# Nanobody design against a nuclear transport factor 2 family protein

The target is a nuclear transport factor 2 family protein from a Rhodococcus species.

Target sequence: MDPEVARLVDIQAIRVLSALYNRAVDEGDADAFASVFTEDGRFETLGPSGPIIRQGREALEEMATRAPRNQLHTTTDAVVTVDGDKAQQVCSLACFKRPERVGELPSIVVGHYEDELIRTPAGWKFTLRRATAWF

Starting nanobody, numbered sequentially: QVKLEESGGGLVQAGRSLRLSCAASEHTSSNWITGWFRQAPGKERESVAVIIDLFGIESYADSVKGRFTISRDNAKKTLYLQMNSLKPEDTAVYYCAADSNLNFRFDSWGQGTQVTVSS

Modelled complex:
């Protein structure tokens, strides 16, 4: 395969992985959500009392289980760098909450992800997703 | 404006448990963070436990980790704090709060409920 074509295929697969993350957390699909990460995959963010870390399948499954069902996660403007079997991604995050009343605008928060990924036999997986959602 | 009202505080012996409740006058679905804070006399208000909706995360202050559990019943529009193995150091006014953004400025607050833990 042409190396540049192979690179484009990898970039697209990583972008699809981000979409799978979003759908899994929005649907509360704990198995699907944890499966976009490696078994020791790690989510990081900053909370009101300092850093928050969730690592490993059980902790990641709990994130999708605990997320409310009225959210729509979106990811845009992904910049992906592939180096062999490793990759990095920086992308924008926007999340919308379903309004209580028909016709009202959703509540919206924005931020970004800084991601590290590895190619596995089952496809690309996140090893780290660091979220900054301060606005 | 969402109005928040705490209940369940009181005087309790060390080692015992209390459960605090926080009722919302309207739905809190537009809030991105909900949680419990406390303020002891002469001290600054501190975060005790929060739910961060965006990430599906519950986070606790180190001083209460393993003893306190935050939970939410969306159907009843009620936030809870289960406080086990209470210590005199847990004595404070406890507030529930909500943040309609993810900026940790918390734009809605209850009036507070006193928790007093006797030795």
């Amino acid at each position: 395969m042409d190396p540049e074509v192979a690179r484009l295929v990898d970039i697209q697969a990583i972008r699809v992985l981000s979409a799978l993350y979003n759908r899994a957390v929005d649907e509360g699909d704990a198995d699907a959500f944890a499966s976009v990460f490696t078994e020791d995959g790690r989510f990081e963010t900053l909370g009101p009392s300092g850093p928050i870390i969730r690592q490993g399948r059980e902790a990641l499954e709990e994130m999708a289980t605990r997320a409310p069902r009225n959210q729509l996660h979106t990811t845009t403007d992904a910049v992906v760098t592939v180096d062999g079997d490793k990759a990095q991604q920086v992308c924008s995050l926007a999340c919308f909450k379903r309004p209580e009343r028909v016709g009202e605008l959703p509540s919206i928060v924005v931020g970004h992800y800084e991601d590290e990924l590895i190619r596995t036999p089952a496809g690309w997986k996140f090893t780290l997703r660091r979220a900054t959602a301060w606005f | 404006q969402v109005k928040l009202e705490e209940s369940g505080g009181g005087l309790v012996q060390a080692g015992r448990s209390l459960r605090l409740s926080c009722a919302a006058s309207e739905h809190t679905s537009s809030n991105w963070i909900t949680g419990w804070f406390r303020q002891a006399p002469g001290k600054e208000r501190e975060s005790v436990a929060v739910i961060i909706d965006l990430f599906g995360i519950e986070s606790y202050a180190d001083s209460v980790k393993g003893r306190f559990t935050i939970s939410r019943d969306n159907a009843k529009k009620t936030l809870y704090l289960q406080m086990n193995s209470l210590k005199p150091e847990d004595t404070a006014v406890y507030y529930c709060a909500a943040d309609s953004n993810l900026n940790f400025r918390f734009d809605s607050w209850g009036q507070g409920t006193q928790v007093t833990v006797s030795s």

All structures and mutation effects here are computed predictions, not measurements.

## Across the binding loops

Problem: The binder's CDR3 residue Phe104 rests against target Gly47 and Pro48. What does F104Y do?

Solution: It is expected to enhance affinity and becomes the baseline. Tyr104 keeps those contacts and reaches target Leu46, hydrogen bonding to its backbone. The hydroxyl probably adds a polar anchor while the ring goes on packing.

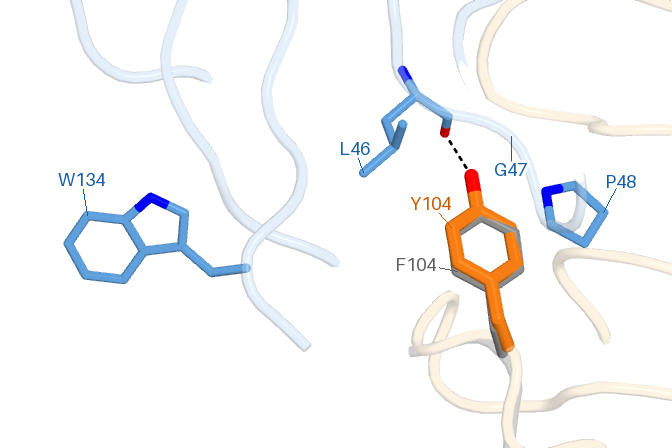
F104Y beside target Leu46, Gly47, Pro48 and Trp134, with the old side chain gray, the new one orange and target residues blue. Here and below, any dashes link polar atoms that lie close in one sampled model; the text counts only contacts that most of the models share.

Problem: Binder His27 in CDR1 hydrogen bonds to target Glu100 and Arg101. In CDR2, Asp53 forms a salt bridge with target Lys97, and Gly56 grazes target Glu62, Met63, Arg66 and Ala67. How does H27V+D53S+G56K fare?

Solution: The predicted loss is large, so the baseline stays. No reliable binding arrangement emerges, leaving any cause speculative, though the variant removes polar partners and puts a long side chain close to a target helix.

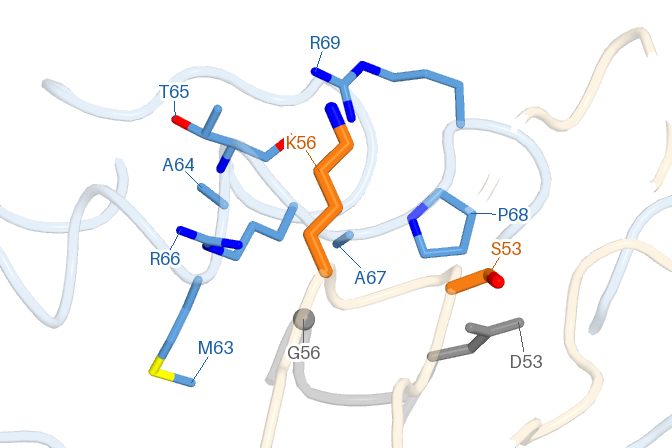
D53S and G56K laid onto the earlier pose, near target Met63, Arg66, Ala67 and Pro68.

Problem: Binder Asn101 in CDR3 only brushes target Val109 and Phe135. Does N101T matter?

Solution: Predicted affinity is essentially unchanged, and Asn101 stays. Threonine is just as peripheral, suggesting that this position contributes little.

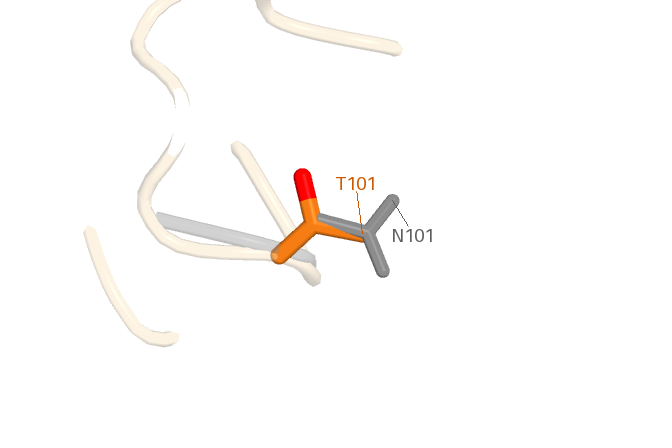
N101T, with no target residue close enough to draw.

## CDR2 beside the target's strand and helix

Problem: Binder Ser59 lies against Ile52 on a target strand. What follows from S59T?

Solution: The variant is predicted to be neutral and is set aside. Threonine touches the same residue, and its extra methyl apparently adds nothing useful.

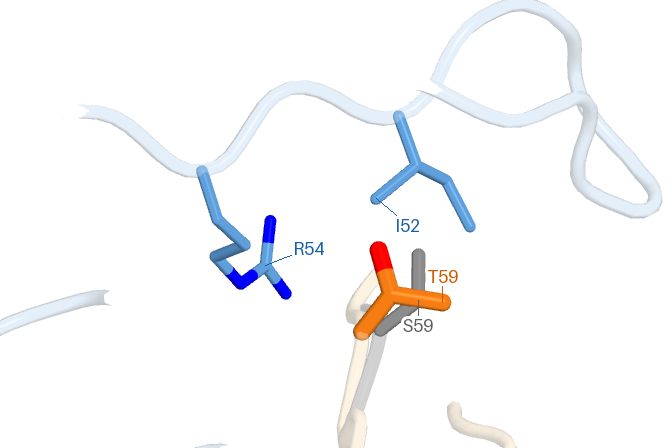
S59T near target Ile52 and Arg54.

Problem: Binder Gly56 skims the target surface around Met63 and Ala67. What is the effect of G56A?

Solution: It is expected to reduce affinity sharply, so glycine remains. Alanine packs against target Met63 and Ala67, yet added contact need not mean a better fit. The space may be too tight, or the loop may need a backbone shape that glycine adopts most easily.

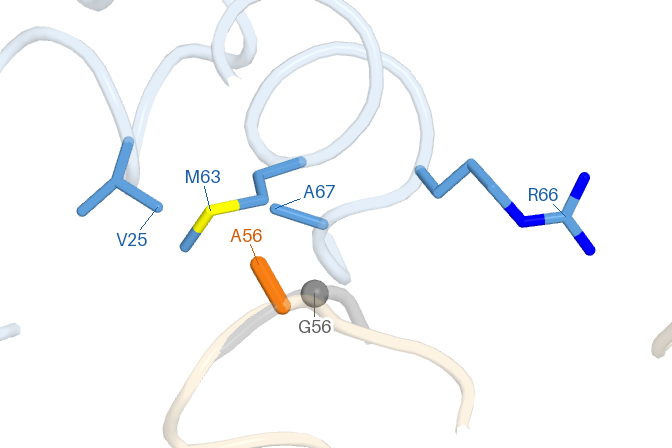
G56A near target Val25, Met63, Arg66 and Ala67.

## Around target Lys97 and Val109

Problem: Binder Asn31 in CDR1 makes a backbone hydrogen bond with target Lys97, while Leu102 in CDR3 packs against target Val109 and Ala133. What about N31Y+L102S?

Solution: A predicted gain makes this the baseline. Tyr31 keeps the bond, and Ser102 retains Val109 but lets go of Ala133. Binder Thr28 gains a backbone bond to target Lys97, and binder Trp32 meets target Phe96. CDR1 may be better seated, but neither mutation can be credited alone.

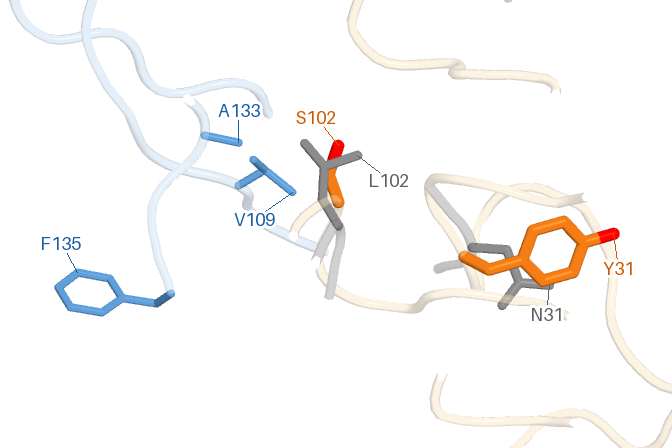
L102S and N31Y, with target Val109, Ala133 and Phe135.

Problem: Besides its salt bridge with target Lys97, binder Asp53 touches target Pro68 and bonds through its backbone to Gln71. Binder Ser102 contacts target Val109. How does D53Q+S102T compare?

Solution: Affinity is expected to fall, and the baseline holds. Thr102 adds contact with target Ala133 and a bond to the Trp134 backbone, but Gln53 offers Lys97 only a neutral hydrogen bond. Losing the charge pair may outweigh those additions.

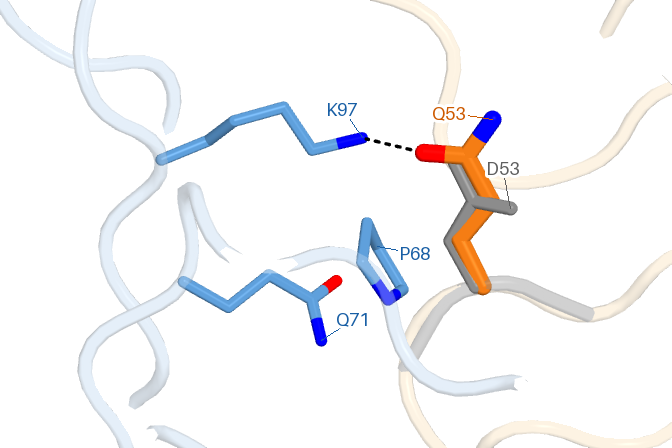
D53Q near target Pro68, Gln71 and Lys97.

Problem: Binder Trp32 spreads across target Cys95, Phe96, Lys97, Ser107, Ile108 and Val109. Binder His27 bonds to target Glu100, and Gly56 borders the target helix. What does H27Y+W32E+G56V bring?

Solution: It brings a large predicted loss and is dropped. The binder shifts, Tyr27 finds no stable partner, and Val56 presses on target Arg66 and Ala67. Glu32 pairs with Lys97 but gives up most of the tryptophan's broad footprint. Replacing Gly56 could itself explain much of the result.

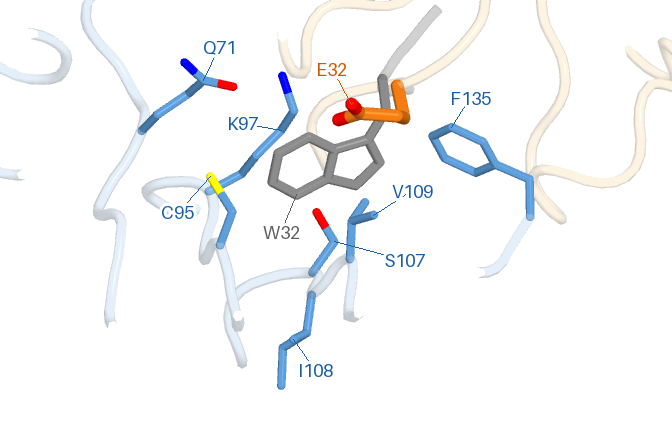
W32E among target Cys95, Lys97, Ser107, Ile108, Val109 and Phe135.

Problem: Binder Trp32 covers that strand surface and hydrogen bonds to target Ser107, while binder Ser102 touches target Val109. Where does W32T+S102D lead?

Solution: The pair is expected to reduce affinity and is not kept. Thr32 reaches only Val109. Asp102 engages target Lys97 and Ser107, but these polar links probably cannot replace a large aromatic face.

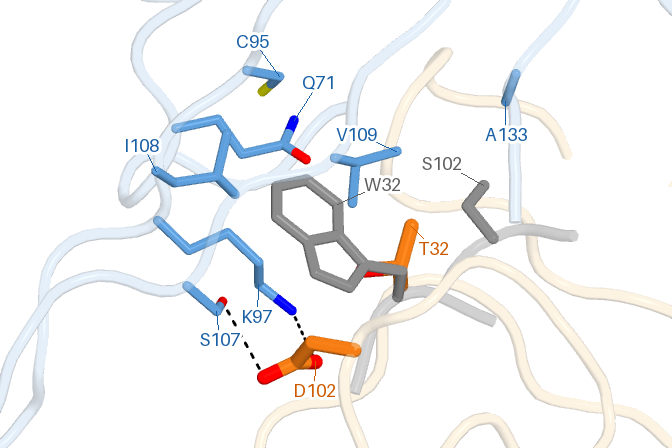
W32T and S102D near target Cys95, Lys97, Ser107 and Val109.

## CDR3 and its neighbors

Problem: Binder Ser102 meets target Val109, and binder Tyr104 lies along target Leu46, Gly47 and Pro48. What happens with S102F+Y104G?

Solution: Predicted affinity drops steeply, leaving the baseline in place. Phe102 packs on Val109 and Ala133, while Gly104 has no lasting contact. Removing the tyrosine's ring and hydrogen bond is a plausible cause, although bulk at 102 may contribute.

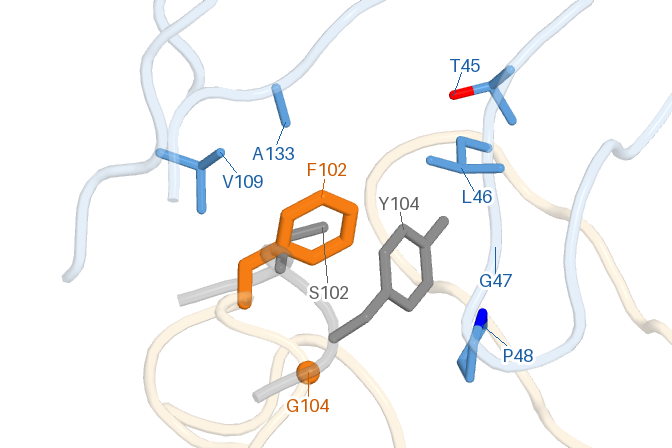
S102F and Y104G with target Leu46, Gly47, Pro48, Val109 and Ala133.

Problem: Binder His27, Asp53 and Asn103 contact target Glu100, Lys97 and Phe135, respectively. How does H27K+D53Y+N103Y perform?

Solution: A predicted loss rules it out. Lys27 forms a salt bridge with Glu100, but Tyr53 loses the one with Lys97, and Tyr103 leaves Phe135 to skim target Ser107 through Val109. The new charge pair seems unable to compensate.

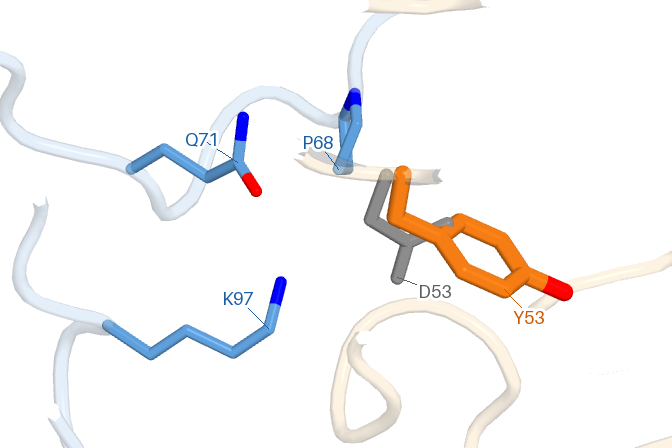
D53Y beside target Pro68, Gln71 and Lys97.

Problem: Binder Asp53 pairs with target Lys97, binder Tyr104 bonds to target Leu46, and binder Phe106 grazes target Pro48. What comes of D53Q+Y104Q+F106V?

Solution: The variant is expected to reduce affinity greatly and is discarded. The binder moves, leaving Gln53 with faint contacts and Val106 still marginal. Gln104 bonds to target Thr45 and the backbones of Leu46 and Ala133, so hydrogen bonds there apparently cannot offset the missing ring and salt bridge.

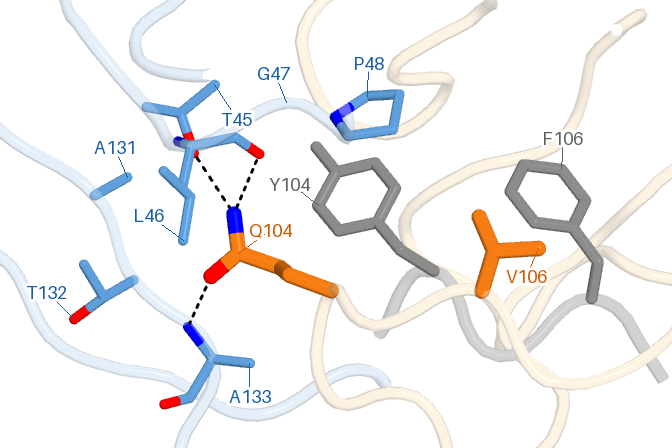
Y104Q and F106V near target Thr45, Leu46, Pro48, Thr132 and Ala133.

## CDR2 against the target's sheet

Problem: Binder Phe55 nestles against target Phe43, Thr45 and Ala131, and binder Asn103 touches target Phe135. What does F55T+N103D change?

Solution: The result is a large predicted loss, so both original residues stay. Asp103 still touches Phe135, whereas Thr55 keeps Phe43 and meets Met63 but loses Thr45 and Ala131. Threonine probably underfills this mostly nonpolar site, though the added charge is not tested separately.

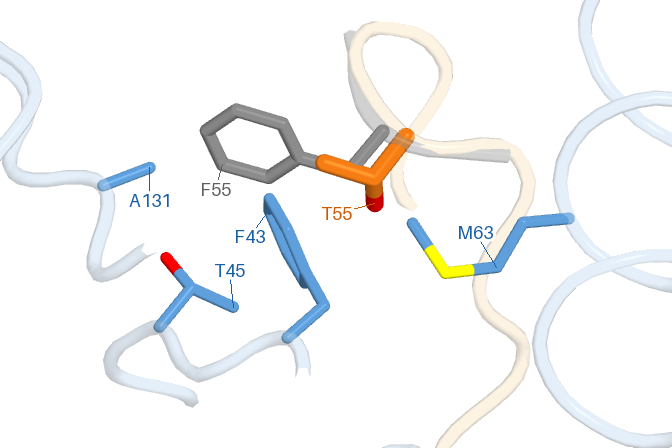
F55T among target Phe43, Thr45, Met63 and Ala131.

Problem: Binder Ser59 still contacts target Ile52. How does S59I turn out?

Solution: It is expected to reduce affinity and is rejected. Isoleucine touches the same partner, while binder Ser47 and Val50 lose target Pro48. Since threonine is tolerated, a larger, wholly nonpolar group may sit awkwardly here.

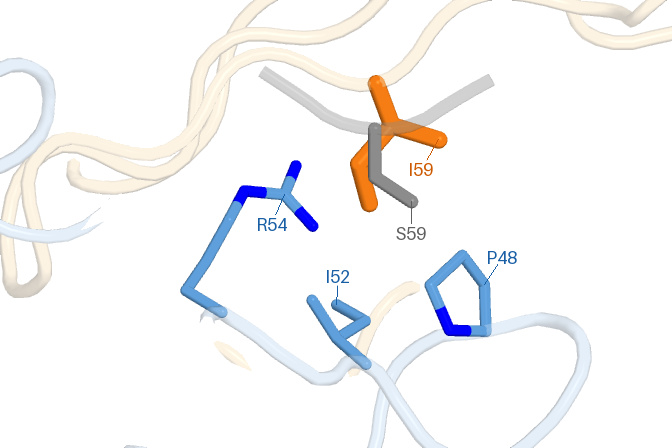
S59I with target Pro48, Ile52 and Arg54.

Problem: Binder Leu54 packs against target Cys95 and bonds through its backbone to target His73. What is predicted for L54R?

Solution: Affinity is expected to fall sharply, and the baseline stands. Arginine keeps the His73 bond, adds one to target Gln71 and reaches Val109 and Ala133, but finds no salt bridge. An unpaired charge among nonpolar residues is the likely cost.

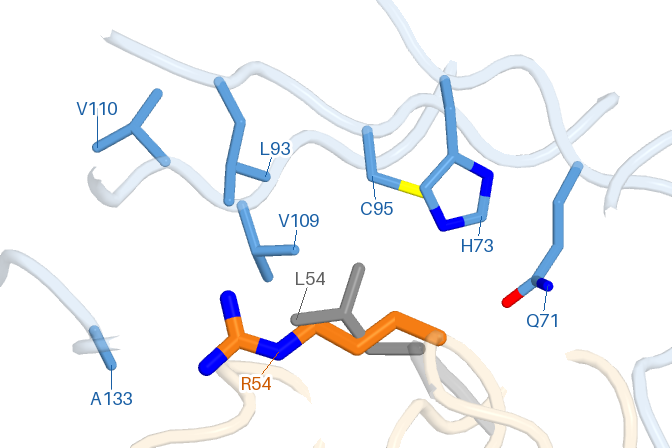
L54R near target Gln71, His73, Leu93, Cys95, Val109 and Ala133.

Problem: Binder Gly56 borders the target helix, binder Ile57 packs against target Phe43, Ile52, Arg54 and Met63, and binder Tyr104 lies beside target Leu46. What does G56D+I57V+Y104K do?

Solution: The predicted loss is large, and nothing carries forward. Asp56 bonds to the target Ala67 backbone, but Val57 loses Phe43 and Lys104 has no steady partner. Any could contribute, with the result again suggesting that position 56 resists side chains.

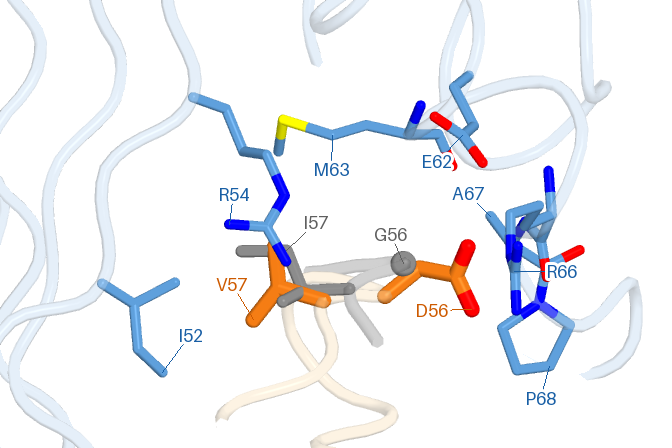
I57V and G56D near target Ile52, Arg54, Met63, Arg66 and Ala67.

Problem: Binder Leu54 contacts target His73 and Cys95, binder Ser59 touches target Ile52, and binder Phe106 skims target Pro48. How does L54I+S59D+F106L compare?

Solution: This combination is expected to enhance affinity and becomes the baseline. Ile54 packs against target His73, Cys95 and Val109, with backbone bonds to Gln71 and His73. Asp59 adds a salt bridge to target Arg54, while Leu106 remains peripheral. Snugger packing and charge pairing may both help, but their shares are unresolved.

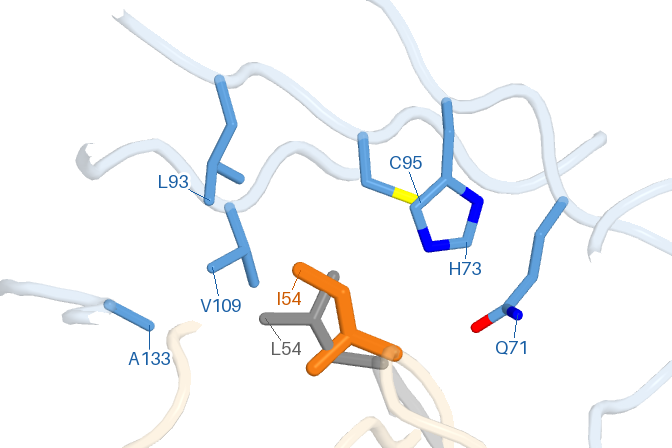
L54I among target Gln71, His73, Leu93, Cys95, Val109 and Ala133.

## CDR1 at the target's loops

Problem: Binder Tyr31 contacts target Lys97 through a backbone hydrogen bond. What is the effect of Y31T?

Solution: No clear change in affinity is predicted, so Tyr31 stays. Thr31 hardly reaches Lys97, while binder Lys77 gains a salt bridge to target Glu100. The aromatic ring appears dispensable.

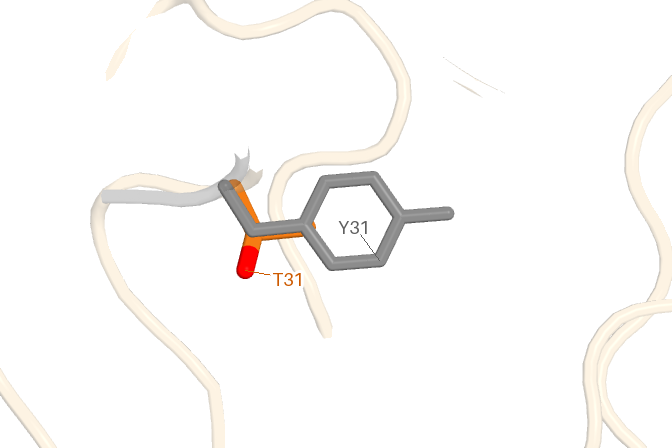
Y31T, with no target residue near enough to show.

## What the target wants

The best design carries F104Y, N31Y+L102S and L54I+S59D+F106L, with a confidently modelled interface and a large predicted gain over the start.

Final sequence: QVKLEESGGGLVQAGRSLRLSCAASEHTSSYWITGWFRQAPGKERESVAVIIDIFGIEDYADSVKGRFTISRDNAKKTLYLQMNSLKPEDTAVYYCAADSNSNYRLDSWGQGTQVTVSS

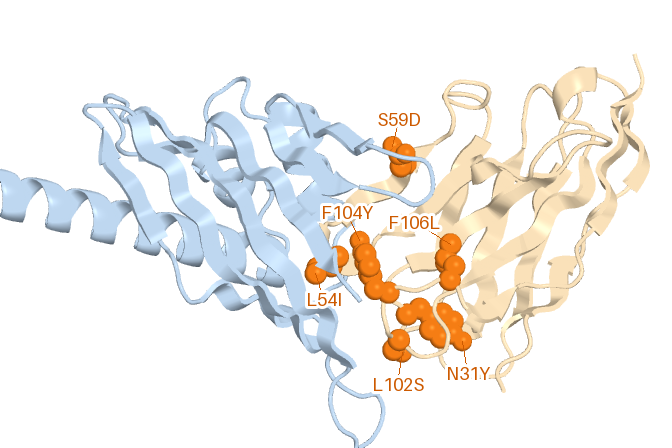
The final complex, with the target pale blue, the binder pale orange and side chains that differ from the start as orange spheres.

The predictions favor a nonpolar core: binder Trp32 across the target strands around Cys95 and Val109, Ile54 beside it, and Phe55 and Ile57 against target Phe43. Acidic binder residues flank this core, with Asp53, Glu58 and Asp59 pairing with target Lys97, Arg66 and Arg54, respectively. Several of these preferences rest on combined mutations, and Glu58 is never varied.

Single mutations support glycine at binder position 56 and tyrosine at 104. The final model places Tyr104 against target Val109 and Ala133 instead of Leu46, so its exact role is uncertain. Binder positions 31 and 101 both tolerate threonine.

The predictions argue against any side chain at binder position 56, arginine at 54 and isoleucine at 59. Less directly, they discourage removing the charge at 53 or the aromatic rings at 32, 55 and 104, even in exchange for new contacts.